The target is a putative secreted protein (Por secretion system target) from Maribacter, possibly a single domain of it.

Target sequence: MKKIYLLLLIVVSYTVSSQEDKNSFNNSGSEIAEFKLYPNPVSNGLVYITTKNNNEKEVIIYDVFGEIVLTNRINNKNLDVSRLVSGVYVVTVIENEKSTSRKLVVK

Starting binder sequence: SALAELIRRAARKNPEKFRALIEEYFERRLRRSGGDPALARVRERLLRLLEEAPDNPEAVREFAEMMREEGRRSEALGLGFYWKLEELAAEN

Modelled complex:
Amino acid sequence: MKKIYLLLLIVVSYTVSSQEDKNSFNNSGSEIAEFKLYPNPVSNGLVYITTKNNNEKEVIIYDVFGEIVLTNRINNKNLDVSRLVSGVYVVTVIENEKSTSRKLVVK
Amino acid sequence: SALAELIRRAARKNPEKFRALIEEYFERRLRRSGGDPALARVRERLLRLLEEAPDNPEAVREFAEMMREEGRRSEALGLGFYWKLEELAAEN
Repeated sequence: MKKIYLLLLIVVSYTVSSQEDKNSFNNSGSEIAEFKLYPNPVSNGLVYITTKNNNEKEVIIYDVFGEIVLTNRINNKNLDVSRLVSGVYVVTVIENEKSTSRKLVVK
Repeated sequence: SALAELIRRAARKNPEKFRALIEEYFERRLRRSGGDPALARVRERLLRLLEEAPDNPEAVREFAEMMREEGRRSEALGLGFYWKLEELAAEN
């Protein structure tokens, strides 16, 4: 009987893992309130990041292979991404020990 | 699974860009591993399967498993792959 419950937990994990594939790739833990990242797509190398509190932010940009391509600490909303070639990126922003990850499309 | 279905859609919609994504993934891994021969053989097998059919079921399943393993090690890599595949699946 305990093997049956273990198998059911595995099946639930696969079902959750199927939806979790989306959710685990989409970091939705302690997100930053009123987070906005625009324009997206960006074509002129300038991205704005605003939050409810607009405190100092650490920005980390990864390529689609998980390698860091840009880090910056900003006190205003301006983020210069003009060095990035066109493509899809993961932008992680940390403000006051909260983090938000977003897709950035550079044209 | 939702991931395997997404991979299949991306491969069908954009077979050349999907293949290029896989080629770049292996290029980077081979560079980091110093040209690991076992990894090189996996790359050759997958690319051959994709040449036979762009959404080859074995290639899709194997790539989905690789993505799951990479995503467990790196959230950014998991998100990046997933979002890139969504872009490929949505292109016209």

All structures and binding changes here are computed predictions, not laboratory measurements.

Round 1. What does G71->I + E86->Y, in the binder's fourth and fifth helices, do to the starting design?

Result: Predicted affinity falls sharply. Binder G71 only grazes target F25, and binder E86 has no consistent partner. The variant cannot be placed reliably on the target. Isoleucine may need more room than glycine leaves, but either replacement could be responsible. The starting design remains the parent, the design on which the next round builds.

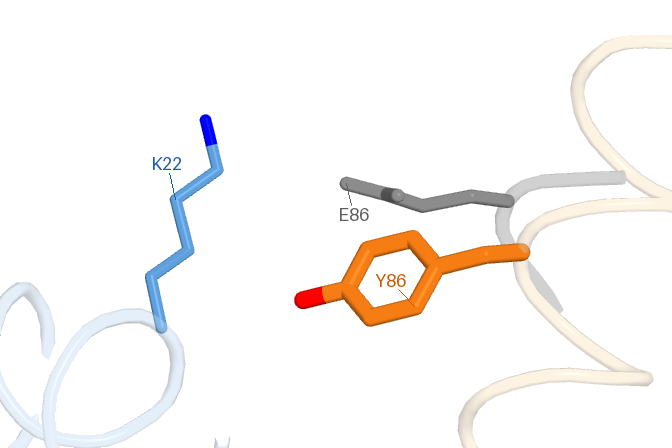
E86->Y is overlaid on the earlier pose near target K22, with the old side chain gray, the new one orange and target residues blue. Dashes in these pictures mark polar contacts in a single prediction; the discussion ignores those that don't recur across predictions.

Round 2. How does the binder fare with E24->I + E75->Y, in its second and fifth helices?

Result: The pair is predicted to weaken binding greatly. In the parent, E24 rests against target F65 and E75 brushes target N27. With both glutamates exchanged for more hydrophobic residues, no dependable binding arrangement emerges, and the two effects cannot be separated. Neither is kept.

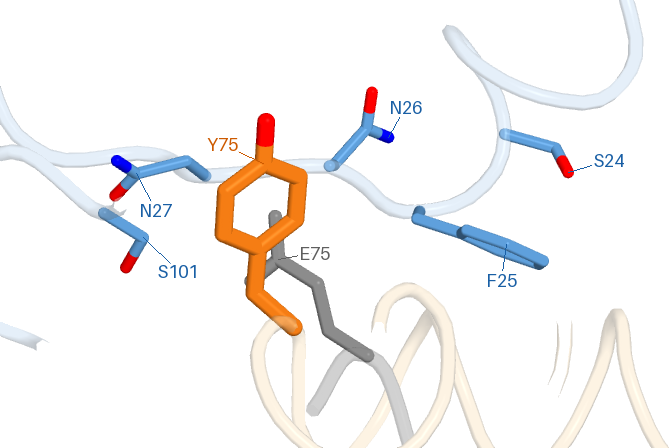
E75->Y is shown with target S24, F25, N26, N27 and S101.

Round 3. What follows from L77->A in the fifth helix?

Result: Computed binding goes up. Alanine touches target F65, as leucine did, but the binder shifts and its R32 loses a salt bridge to target E67. The smaller side chain plausibly lets the helix settle more comfortably against the target loop carrying F65. This variant becomes the parent.

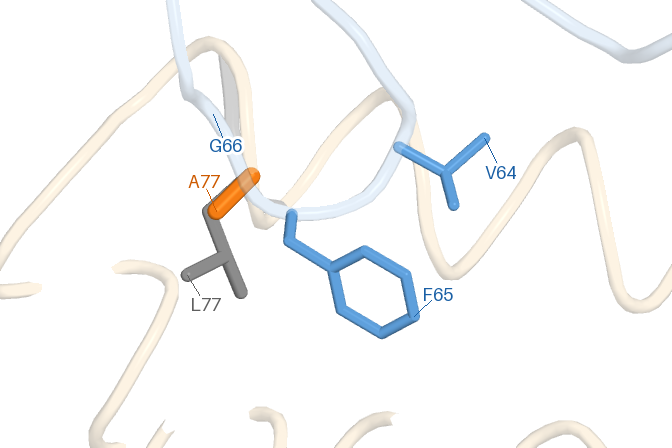
L77->A is shown beside target V64, F65 and G66.

Round 4. What is the effect of W83->F, further along the same helix?

Result: Predicted affinity is essentially unchanged. Phenylalanine lies against the same target strand residues as tryptophan: V90, R102 and K103. The binder moves, and its F81 gains a backbone hydrogen bond with target V64. The smaller ring seems sufficient here, but the parent keeps W83.

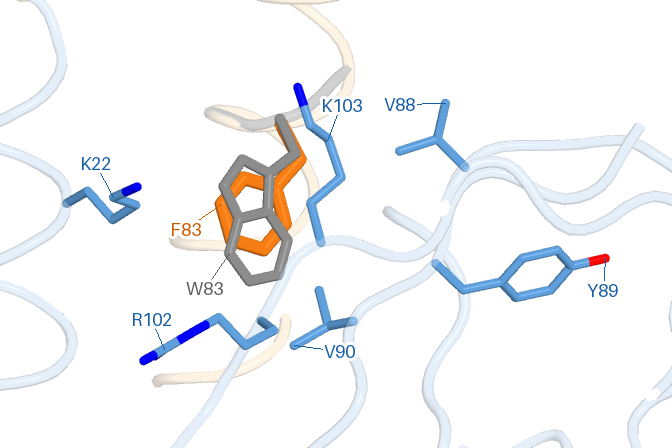
W83->F is shown with target V88, V90, R102 and K103.

Round 5. What happens with E24->R + S74->R, in the second helix and the loop before the fifth?

Result: The variant is predicted to bind far more weakly. In the parent, E24 meets target F65 and S74 lightly touches target G66. No trustworthy placement is found with the long, positive arginines. Position 24 also changed in round 2, so its glutamate may matter, but it is never replaced alone. The parent stands.

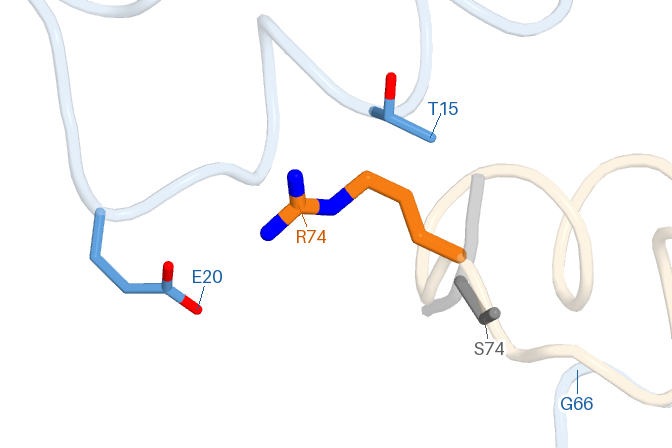
S74->R is overlaid on the earlier pose near target T15, E20 and G66.

Round 6. How does L79->M, in the fifth helix, compare with the parent?

Result: Computed binding goes down. The parent's L79 sits against target V90. Methionine keeps that contact and also reaches target F25 and S101 as the binder repositions. The wider reach does not explain the loss, though branched leucine may fit this spot better than a flexible chain. L79 stays.

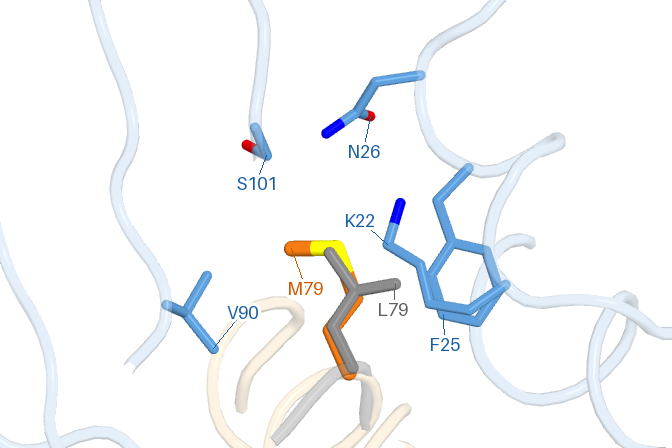
L79->M is shown with target F25, N26, V90 and S101.

Round 7. What does A77->I do?

Result: Predicted affinity drops steeply. The parent's alanine contacts target F65, whereas the isoleucine variant has no credible docked position. Together with round 3, this suggests that space is limited here. Isoleucine branches right next to the backbone, which may make it harder to accommodate than leucine. A77 is retained.

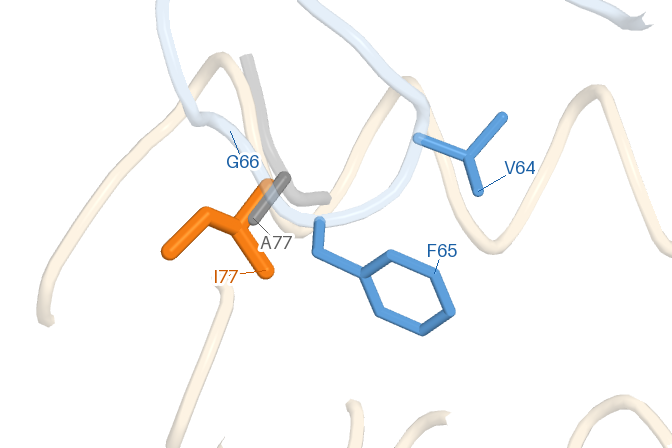
A77->I is overlaid on the earlier pose beside target V64, F65 and G66.

Round 8. What comes of Y82->W in the fifth helix?

Result: Computed binding holds about level. The parent's Y82 has no lasting contact with the target. Tryptophan reaches target K22 and F25, and the binder shifts, yet these added contacts bring no clear benefit. The parent is unchanged.

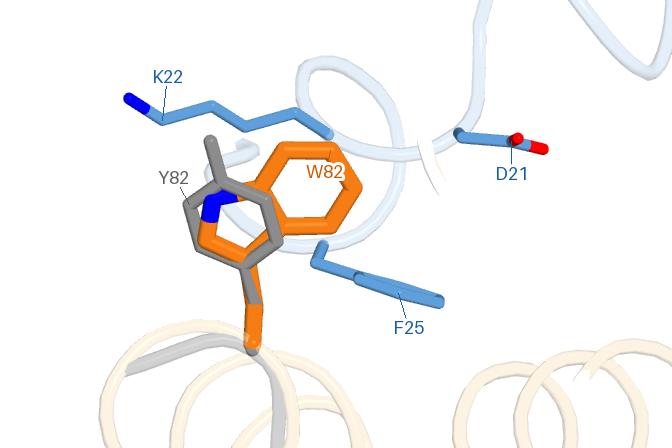
Y82->W is shown with target D21, K22 and F25.

Round 9. And if the same two positions change together, as A77->Q + Y82->V?

Result: This combination is predicted to weaken binding. Binder Q77 still touches target F65, and V82, like the tyrosine, finds no regular partner. The binder moves and its L79 comes away from target V90. A larger residue at 77 could be displacing the helix, consistent with rounds 3 and 7, although valine may contribute. Both replacements are dropped.

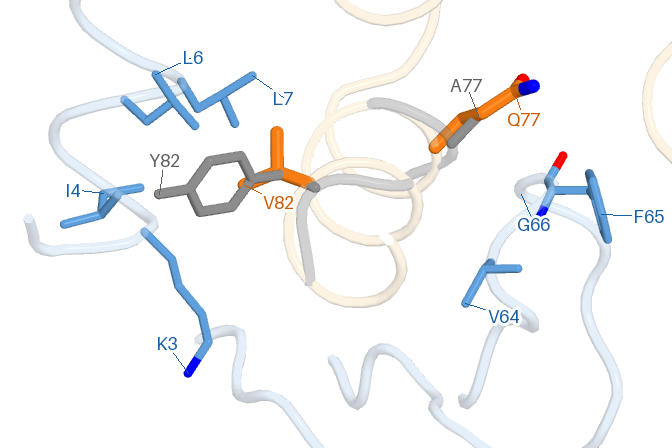
A77->Q + Y82->V is shown with target residues including V64, F65 and G66.

Round 10. What is the outcome of F81->M in the fifth helix?

Result: Predicted affinity rises sharply. Methionine preserves phenylalanine's contact with target F65, and in the shifted complex its backbone forms a hydrogen bond with the backbone of target V64. A slimmer, flexible side chain may fit the loop better than a rigid ring. The hydrogen bond is probably not the whole explanation, since it appeared without benefit in round 4. The new parent carries A77 and M81.

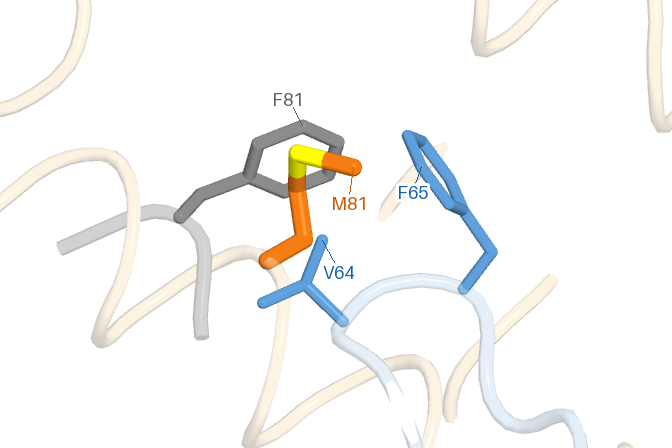
F81->M is shown beside target V64 and F65.

Round 11. How does the binder respond to R28->K + E87->D, in its second and fifth helices?

Result: It is predicted to bind more weakly. Binder R28 forms salt bridges with target D63 and E67, while lysine retains only the contact with target F65. Binder D87 still pairs with target K103 but loses glutamate's contact with target V88. Both replacements preserve charge, so reach and shape probably matter, though their shares of the loss are unknown. Neither is carried forward.

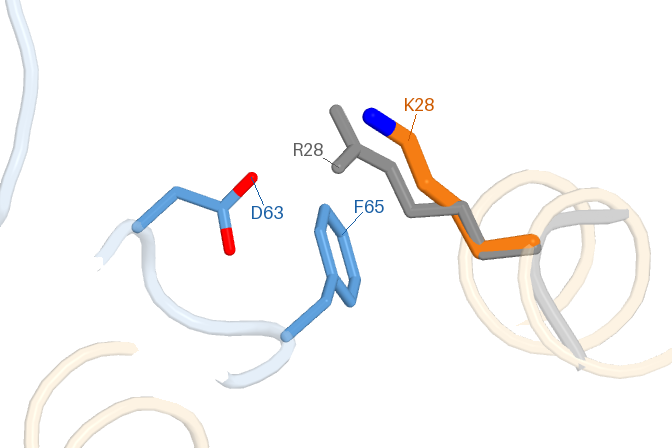
R28->K is shown with target D63 and F65.

Round 12. What does E75->P do near the start of the fifth helix?

Result: Computed binding goes down. The parent's E75 has no stable partner, and proline merely skims target F25, so the contacts offer little explanation. Proline restricts the backbone and may disturb how this helix begins. E75 remains.

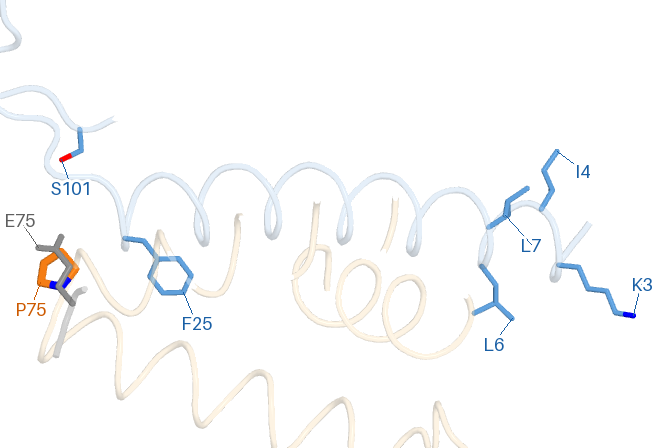
E75->P is shown with target residues including F25 and S101.

Round 13. What is the effect of G80->D in the same helix?

Result: Predicted affinity falls by a wide margin. Binder G80 makes only faint contact with target V64 and V90, and with aspartate the complex has no well-defined arrangement. The likely problem is adding both bulk and charge in a tight space facing hydrophobic valines. Glycine is kept.

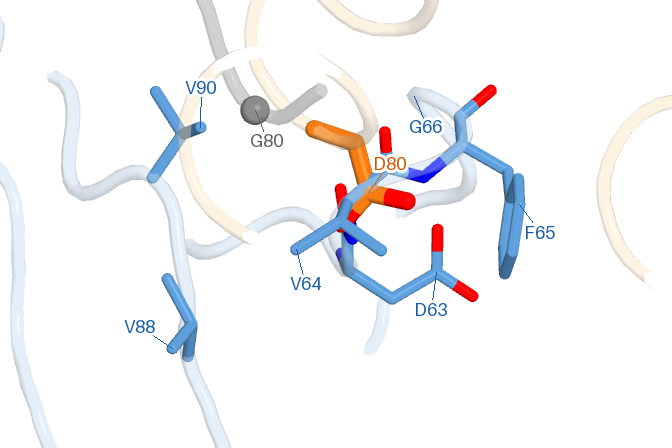
G80->D is overlaid on the earlier pose near target D63, V64, V88 and V90.

Round 14. What happens with W83->F + K84->Y, neighbors in the fifth helix?

Result: The pair is predicted to strengthen binding. Binder F83 keeps tryptophan's contacts with target V90, R102 and K103. Where lysine touched target V64, Y84 also covers target V88. Elsewhere, binder A77 is again in contact with target F65, while binder E86 forms a salt bridge with target K103 and binder E87 leans against that lysine.

W83->F was neutral on an earlier parent, which points toward the tyrosine, whose ring suits these valines. The two replacements could still be cooperating, and both enter the new parent.

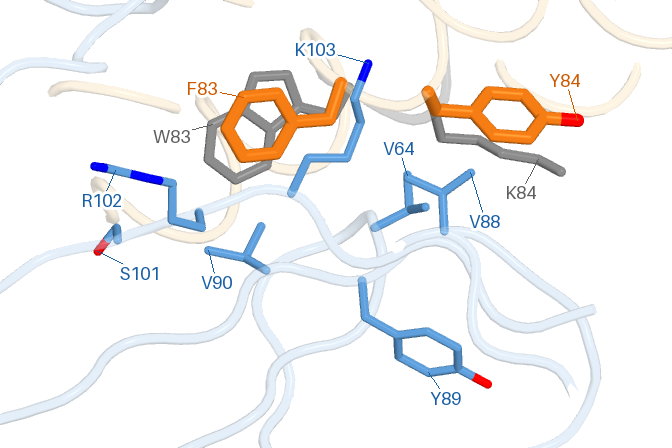
W83->F + K84->Y is shown with target V64, V88, V90, R102 and K103.

Round 15. How does L79->A + G80->A fare?

Result: Computed binding drops heavily. Binder A79 keeps leucine's contact with target F25 but loses target V90, while A80 presses on target V64 and V90, which glycine scarcely reached. The binder shifts, and its L3, M67 and R68 all leave target F25. A gap at 79, crowding at 80 or both could be the cause. The parent stays.

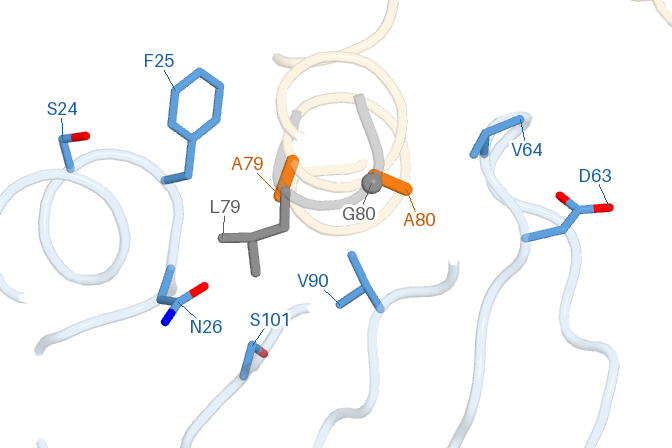
L79->A + G80->A is shown with target F25, V64 and V90.

Round 16. What follows from Y84->L?

Result: The variant is predicted to bind much more weakly. Leucine reaches target V64 but, unlike tyrosine, misses target V88. As the binder moves, its L21 and A77 lose target F65, and its R68 loses target F25. Hydrophobic character alone seems insufficient, and the broad ring may steady the whole interface by spanning both valines. Y84 is retained.

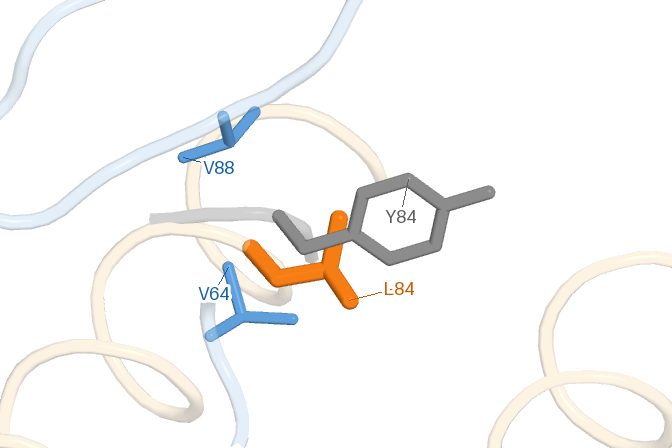
Y84->L is shown with target V64 and V88.

Round 17. What does Y25->L + E75->R, in the binder's second and fifth helices, do?

Result: Predicted affinity stays about the same. Binder L25 takes over tyrosine's contact with target F65. Binder R75 makes a hydrogen bond to target S101, where glutamate had no steady partner. Both positions may be tolerant, or the effects may cancel. The parent is kept.

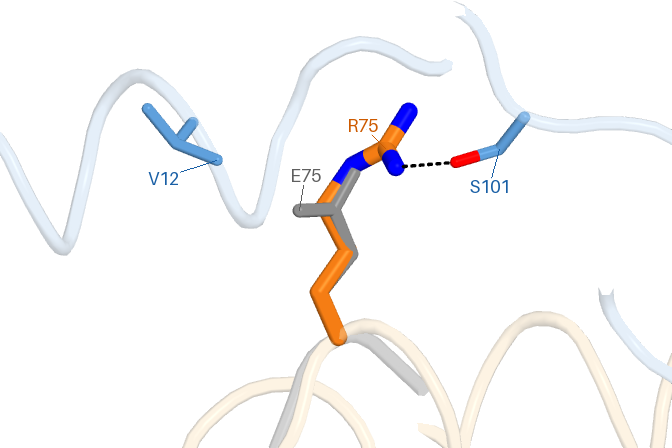
E75->R is overlaid on the new pose near target V12 and S101.

The best design overall comes from round 14 and carries L77->A + F81->M + W83->F + K84->Y. It is predicted to bind far more tightly than the starting design, with a confidently modelled interface.

Final binder sequence: SALAELIRRAARKNPEKFRALIEEYFERRLRRSGGDPALARVRERLLRLLEEAPDNPEAVREFAEMMREEGRRSEAAGLGMYFYLEELAAEN

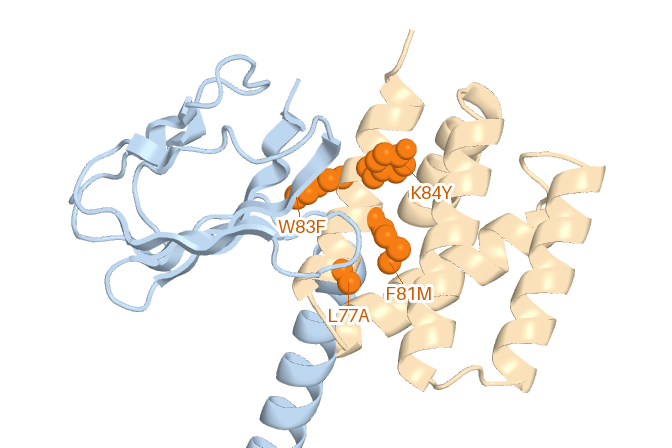
The final complex shows the target in pale blue, the binder in pale orange and the side chains that differ from the start as orange spheres.

For this target, the predictions favor a closely fitted hydrophobic surface, carried mainly by the binder's fifth helix. Around target V64 and F65, they favor small alanine at 77 and flexible methionine at 81, with binder L21, E24, Y25 and R28 also meeting F65. Tyrosine at 84 spans target V64 and V88, and either phenylalanine or tryptophan at 83 covers target V90, R102 and K103. Leucine is preferred at 79, linking target V90 with target F25, which binder L3, M67, R68 and Y82 also touch. Glycine is the safest choice at 80.

Among the charged contacts, the predictions favor keeping binder R28 opposite target D63 and binder E87 opposite target K103, though these were only changed together. Binder E86 also pairs with that lysine.

They argue against bulk at binder position 77, aspartate at 80, methionine at 79, leucine at 84 and proline at 75. Extra contacts from positions 75 and 82 bring no clear predicted gain, so fit appears to matter more than how much of the target a side chain touches.